The target, a TetR family transcriptional regulator from Halanaerobium: MAQDTKTRILTSAVELFAENNYHGVSMTEIAEGAEISKGTLYWHFDSKKELFREIAFSGMDHFNRLFTEIVNKEGTSKEKIKNLIECVLETLVDNLNILDVFRNNIELINNNFKDTLELKHQQNIGVVTNIIEQGIAEGFIKDADPNDIATIILTVLFTPQTKKLLDGAENVDQKIDFIYDFLMNGISREEH

The starting design, a 63-residue minibinder: SNYMELQALGSLFMELLIRLMEVSKKYKEAGGDEKKKKEYKKEIDEIREMMIKVLEQMLKVLQ

The two are predicted to dock like this:
């Protein structure tokens, strides 16, 4: 009932952009989907471009909350890394179409948008770095720069090729285990 | 740039992983065909070695 209007707008916009691409959606359609007037929509967002950018920021903030929750749980770094991979892959599966919309509309990027995305990306790397630091202290992960290891994990998970991995009808759990095993073969201590 | 090289290496890693899953499935499905299993196992080992090298190169790029 008390879901804020901004949340309804973002939800409507995500659904419409994912179904129709950026250029195939109007602010009027978004307002209708959110069950508000066009005037109310413009009170919250100055333009379709601004709204599109806010969806991307909201997505990165969502990952920040997920990673922070994982960091704060009790457990080994091994368990946390596996949980991180699971959470990322499940989120990506649920959002494949909107991710493609962002990839195909890179021209909507301006310097402030790029700077903000980069800041949020670095914040997420920083959170994952805490898990890697725990793994090094546990003797599970090799003694390398934990920020570099976190960067590699996130780079691999967010590559466009991850979509090909996720398109199969096969069990997501098997795919999670497979990704985990091969990332960890590259970053764990061997024969220790 | 280091960013572009890192993205290309991440993409290569995932492509190798996808291929490894395909070959691993063929290995399991080969049943009692000893010759085909040996061929698939060799390919699996080669892909695993390449994936490790890609991760090592990613670390090198970040240094």
């Amino acid at each position: 009932m008390a879901q804020d209007t901004k949340t309804r707008i973002l939800t409507s916009a995500v659904e419409l952009f994912a179904e129709n691409n950026y250029h195939g959606v109007s602010m009027t359609e978004i307002a209708e989907g959110a069950e508000i007037s066009k005037g109310t929509l413009y009170w919250h967002f100055d333009s379709k471009k601004e709204l599109f950018r806010e969806i991307a920021f909201s997505g990165m903030d969502h990952f920040n909350r997920l990673f922070t929750e994982i960091v704060n749980k009790e457990g080994t770094s091994k368990e946390k890394i596996k949980n991180l991979i699971e959470c990322v892959l499940e989120t990506l599966v649920d959002n494949l179409n909107i991710l493609d919309v962002f990839r195909n509309n890179i021209e909507l990027i301006n310097n402030n948008f790029k700077d903000t995305l980069e800041l949020k990306h670095q914040q997420n790397i920083g959170v994952v770095t805490n898990i890697i630091e725990q793994g090094i202290a546990e003797g599970f992960i090799k003694d390398a720069d934990p920020n570099d290891i976190a960067t590699i994990i996130l780079t691999v998970l967010f590559t466009p090729q991850t979509k090909k991995l996720l398109d199969g009808a096969e069990n997501v759990d098997q795919k999670i285990d497979f990704i985990y095993d091969f990332l960890m073969n590259g970053i764990s201590r061997e024969e220790h | 740039s280091n960013y572009m090289e890192l993205q290309a290496l991440g993409s290569l890693f995932m492509e190798l992983l996808i291929r490894l899953m395909e070959v691993s499935k063929k290995y399991k499905e080969a049943g009692g065909d000893e010759k085909k299993k040996k061929e698939y196992k060799k390919e699996i080992d080669e892909i695993r070695e390449m994936m490790i090298k890609v991760l090592e190169q990613m670390l090198k790029v970040l240094q």

The site was a largely helical surface between target residues K142 and I187, so lower residue numbers here always belong to the binder. Binder helix 1 laid F13, M14, L17, I18, L20 and M21 across a hydrophobic patch that included target V156, L165, F178 and F182, while S11 and E15 made polar contacts with Q161 and K164. Helix 2 placed R48 and M51 against target F182, and M58, L59 and L62 around I152.

All structures and outcomes were computed rather than measured, with each substitution judged by how a structure prediction model rated the interface. Every round began from the best design so far, called the working design.

In round 1, L59S left predicted affinity about the same and was not kept. Leucine had rested against target I152, which serine only grazed, suggesting that this contact contributed little.

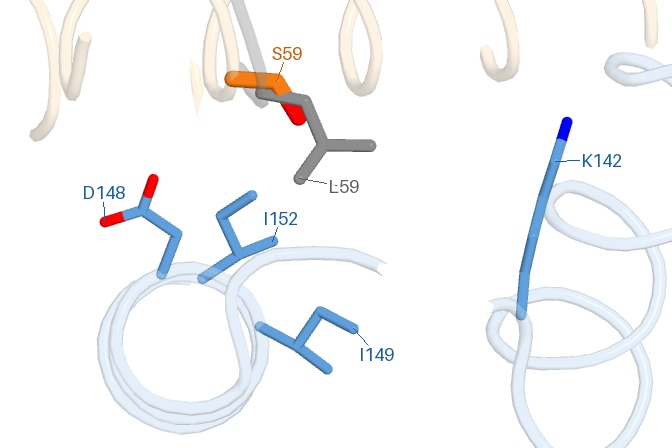
L59S beside target K142, D148, I149 and I152, with the old side chain in gray, the new one in orange and target residues in blue. Each close-up shows one of several predicted models, with close polar atoms joined by dashes; the description keeps to bonds found in a majority of the models.

Round 2 introduced M21Y/I47L, and the variant was predicted to bind more tightly. Tyrosine kept methionine's contacts with target L165 and F178 and also reached K175, while binder I18 picked up Q161. Position 47 had no lasting target contact with either side chain. The broad aromatic ring was thus the likelier contributor, though neither substitution was tested alone. Both entered the working design.

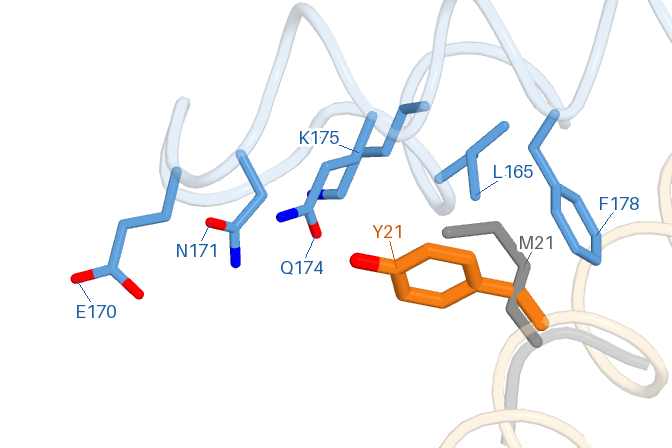
M21Y among target L165, E170, N171, Q174, K175 and F178.

With M14Q/Y21D in round 3, predicted affinity fell sharply, and the binder could no longer be placed reliably. M14 had lain against target V156, T159, Q161 and T162, and Y21 against L165, K175 and F178. Burying an amide and a carboxylate on these partly nonpolar surfaces was probably costly, but their effects could not be separated.

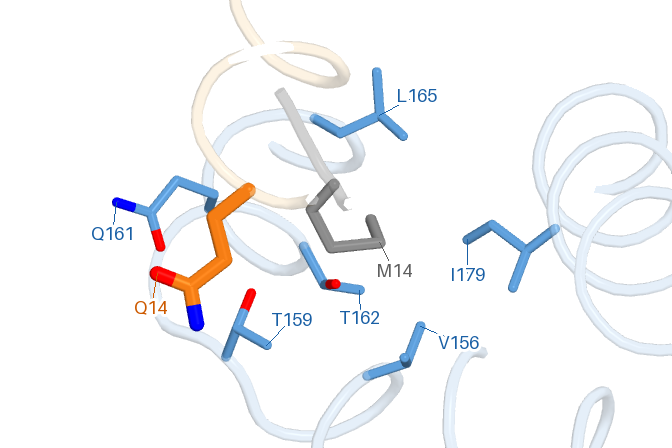
M14Q with target V156, T159, Q161, T162, L165 and I179.

Round 4 tried I18L, which gave a poorer predicted binder. Leucine held on to target K164 and L165 but lost Q161, and a new contact between binder M14 and target I179 did not compensate. Since the two side chains are isomers, the difference presumably lay in where they branch.

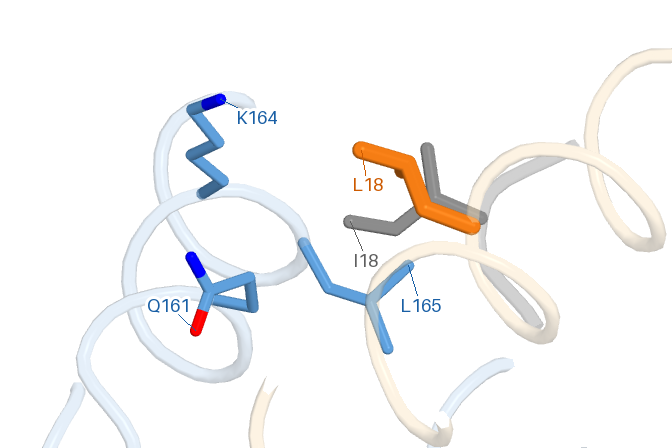
I18L next to target Q161, K164 and L165.

L17I, in round 5, made little difference to computed binding, and leucine stayed. Isoleucine still met target F178 and I179, though no longer F182. This position apparently accepted a change in branching more readily than its neighbor had.

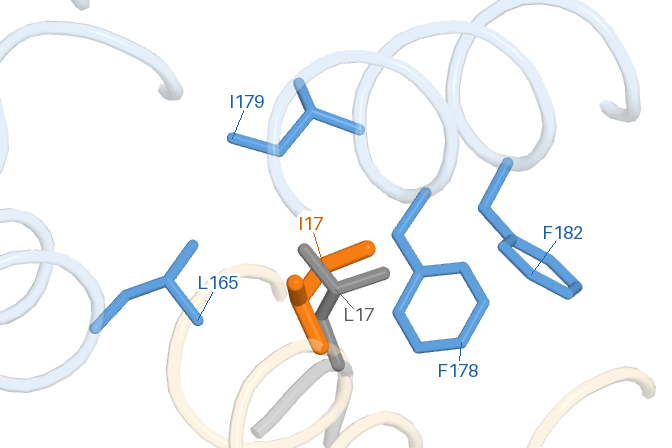
L17I facing target L165, F178, I179 and F182.

Round 6 combined R48W/L59K, and computed binding went down steeply. Tryptophan retained arginine's contact with target F182 and added N185, while lysine all but lost I152. The contacts alone did not explain the drop, since L59S had loosened the same contact harmlessly. Bulk at 48 or a charge near the nonpolar I152 may have been responsible.

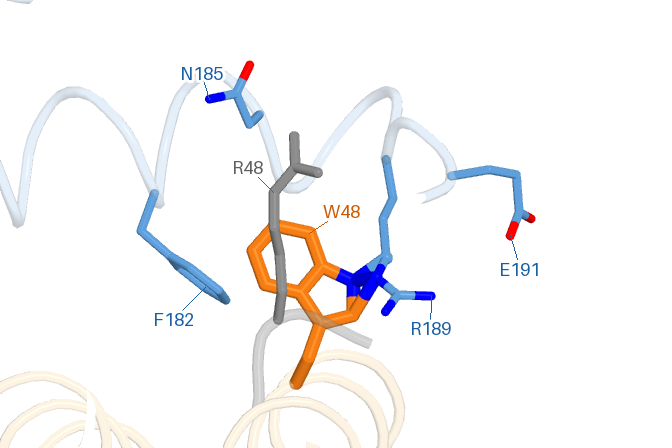
R48W near target F182, N185, R189 and E191.

In round 7, E15D/M58G was predicted to bind far more weakly, with no dependable binding geometry. E15 had formed a salt bridge to target K164, and M58 had covered I152, T155 and V156. Aspartate keeps the charge but shortens its reach, and glycine removes the side chain altogether, so either could have contributed.

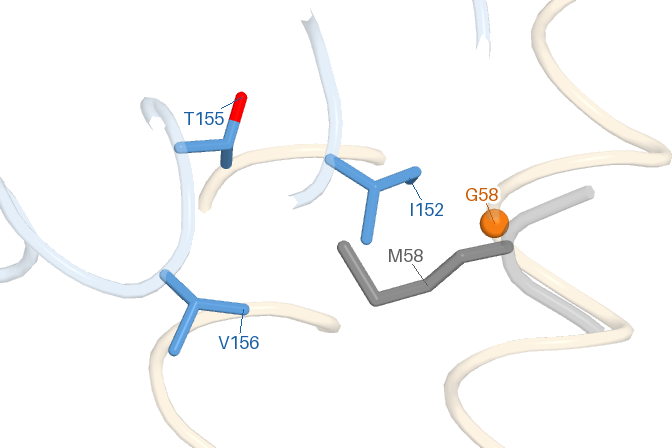
M58G opposite target I152, T155 and V156.

G10L/R48P followed in round 8 and made a much poorer predicted binder, whose position on the target was uncertain. G10 had sat just at the surface of target T155, V156 and T159, where leucine may not have had room. Proline replaced an arginine that leaned on F182 and could also have distorted helix 2.

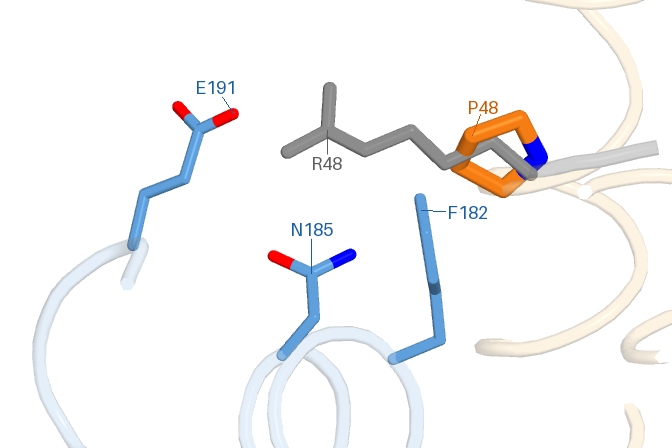
R48P, overlaid on the earlier design's pose, with target F182, N185 and E191.

Predicted affinity fell with F13N in round 9. Phenylalanine had contacted target V156 and L183, whereas asparagine met F182 instead. Binder L20 and R48 lost F182 as L55 gained it. A small polar group seemed a poor replacement for a ring in this hydrophobic patch.

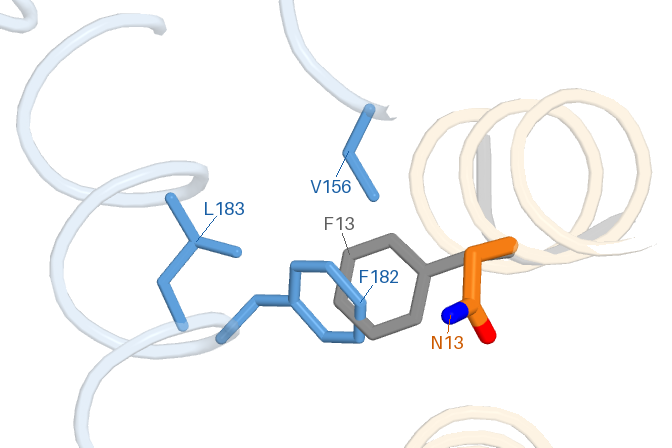
F13N among target V156, F182 and L183.

Round 10 tested M58I, which was expected to hurt binding badly. No trustworthy arrangement of the complex emerged. Because isoleucine is also hydrophobic, the result suggested that the fit against target I152, T155 and V156 depended on methionine's long, flexible, unbranched shape.

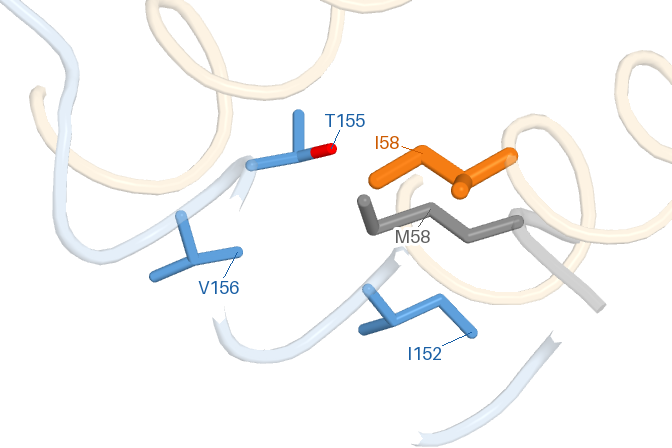
M58I beside target I152, T155 and V156.

In round 11, L62H sent computed binding far down. Leucine had nestled against target D148, T151 and I152. Histidine formed hydrogen bonds to N147, D148 and T151 but gave up I152. Such bonds must compete with water, and here they apparently did not repay the lost hydrophobic packing.

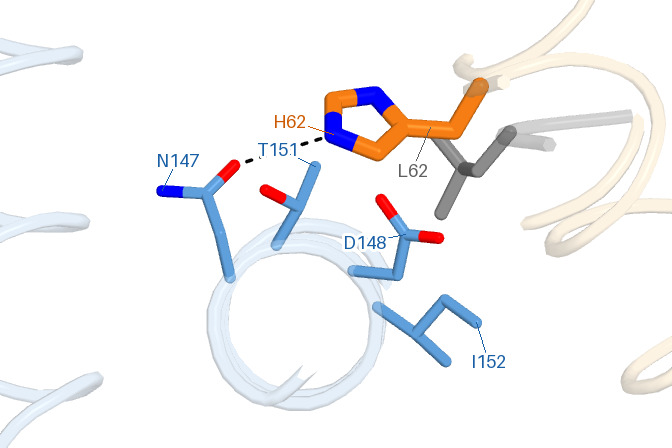
L62H with target N147, D148, T151 and I152.

Round 12 brought S11A, and predicted affinity rose. Serine's hydrogen bonds to target T159 and Q161 gave way to a light touch, and binder I18 lost Q161, so the contacts offered no clear explanation. Alanine's stronger preference for helices, or the lower cost of burying it, may have helped. S11A was carried forward.

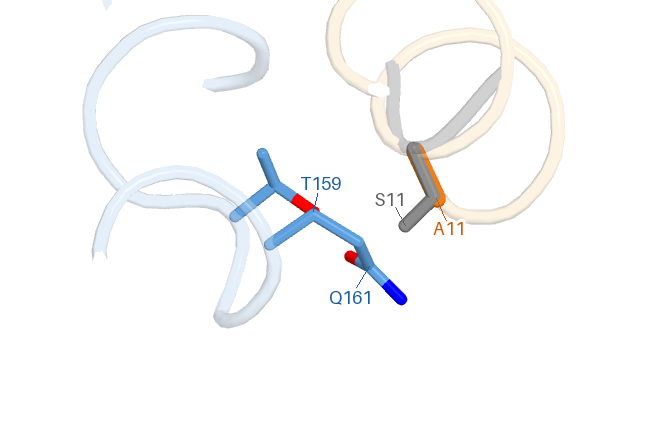
S11A next to target T159 and Q161.

The M58Y variant of round 13 was predicted to bind much more weakly and could not be docked with confidence. A rigid phenol ring was probably too bulky for the space that methionine had occupied against target I152, T155 and V156, again pointing to shape as the requirement.

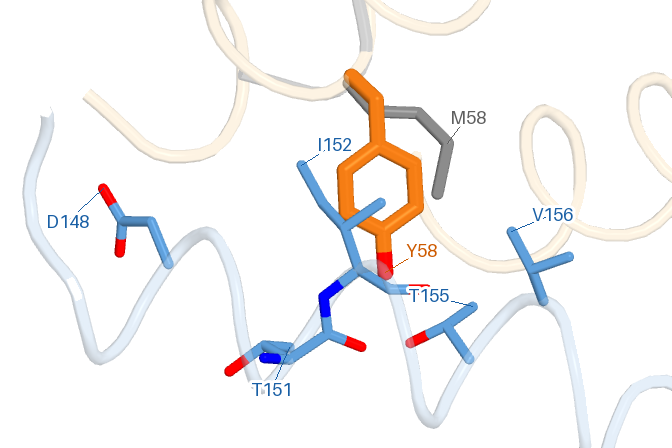
M58Y, overlaid on the earlier design's pose, with target D148, T151, I152, T155 and V156.

In round 14, M51G produced a better predicted binder and joined the working design. Methionine had pressed on target F182, which glycine hardly reached. Binder R48 also left F182, while L16 gained it. Removing bulk may have let helix 1 settle against that ring, a tentative explanation given that glycine usually destabilizes helices.

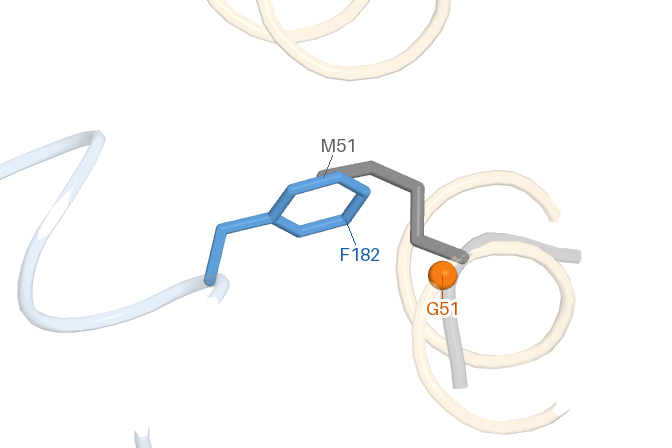
M51G beside target F182.

Round 15 paired Y21T/M58K, and predicted affinity dropped a long way, leaving the binding mode unresolved. Threonine was probably too short to span target L165, K175 and F178 as tyrosine had, and lysine brought a charge to the position facing I152, T155 and V156. Earlier results made M58K a strong suspect without clearing Y21T.

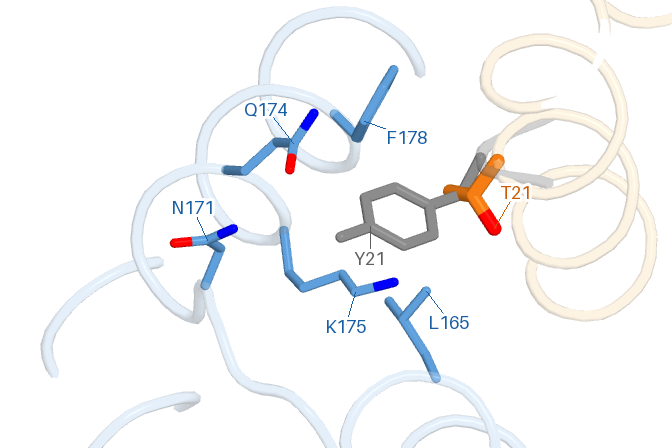
Y21T among target L165, N171, Q174, K175 and F178.

With Q7I/E15G in round 16, computed binding went down. Position 7 only brushed target T155, before and after. Glycine at 15 lost both the packing against Q161 and the salt bridge to K164, and Q161 exchanged its contact with binder A11 for one with I18. The missing glutamate was the more plausible cause, although it was not isolated.

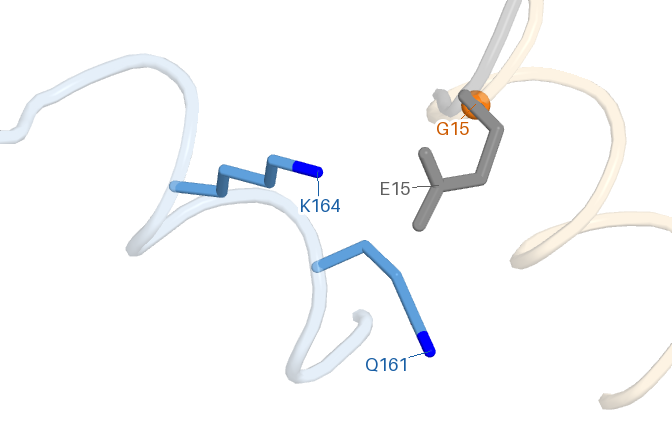
E15G near target Q161 and K164.

Round 17 tried L59F, and predicted affinity held roughly level. Phenylalanine extended beyond target I152 to K142, D148 and I149, yet the wider footprint brought no evident benefit. Leucine was retained at a position that now appeared tolerant of both smaller and larger neutral side chains.

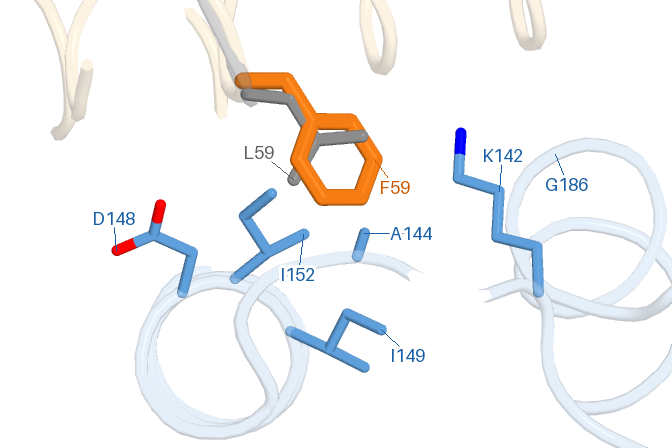
L59F with target K142, A144, D148, I149, I152 and G186.

In round 18, L17P/L59F was expected to hurt binding. Proline still touched target F178, I179 and F182, and F59 added I187 to its contacts from the previous round. Binder M14 traded L165 for I179, and Y21 gained a hydrogen bond to N171. As L59F alone had been neutral, proline was the likely cause, perhaps because it cannot donate the backbone hydrogen bond that a helix needs.

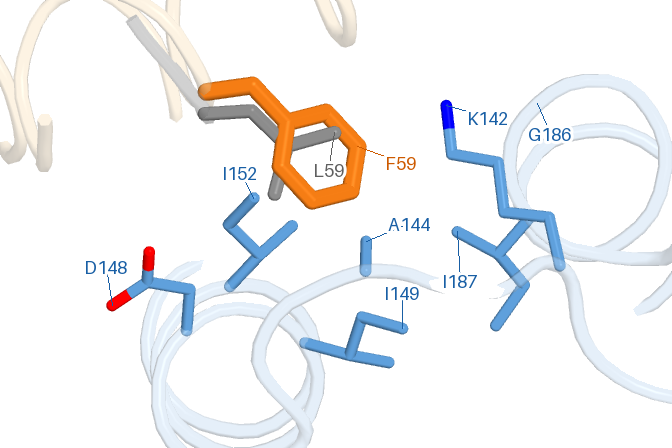
L59F with target K142, A144, D148, I149, I152, G186 and I187.

The best design overall was the one reached in round 14, carrying S11A/M21Y/I47L/M51G. Its interface was modelled with confidence, and it was predicted to bind far more tightly than the starting design.

Its sequence: SNYMELQALGALFMELLIRLYEVSKKYKEAGGDEKKKKEYKKEIDELREMGIKVLEQMLKVLQ

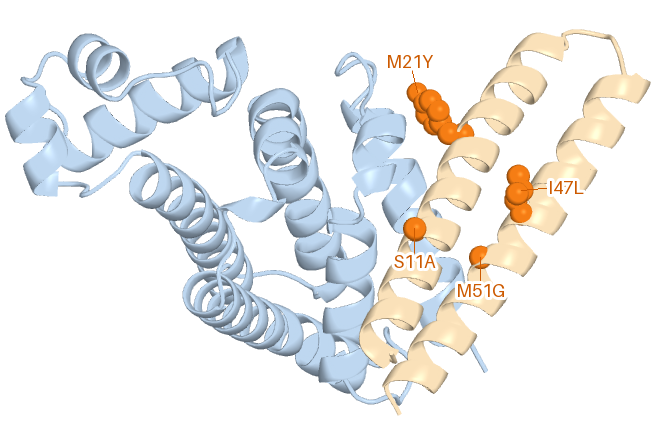
The whole final complex, with the target in pale blue, the binder in pale orange and the side chains changed by S11A/M21Y/I47L/M51G as orange spheres.

Against this target, the predictions favored a closely fitted hydrophobic face. On binder helix 1, that meant phenylalanine at 13 against target V156, F182 and L183, methionine at 14 between V156 and L165, leucine or isoleucine at 17 on F178 and I179, and isoleucine at 18 beside K164 and L165. Tyrosine at 21 reached toward target K175, and glutamate at 15 paired with K164, although the evidence for positions 14, 15 and 21 came only from paired substitutions. Small side chains were preferred at 11 and 51, alanine and glycine respectively.

On helix 2, the predictions strongly favored methionine at 58 and leucine at 62, both against target I152, while position 59 accepted serine, leucine or phenylalanine. They argued against isoleucine or tyrosine at 58, polar replacements at 13 or 62 and, less directly, proline within either helix or bulk at 10. Extra contacts and hydrogen bonds were not enough in themselves to raise predicted affinity, which seemed to depend more on each side chain's shape suiting its part of the surface.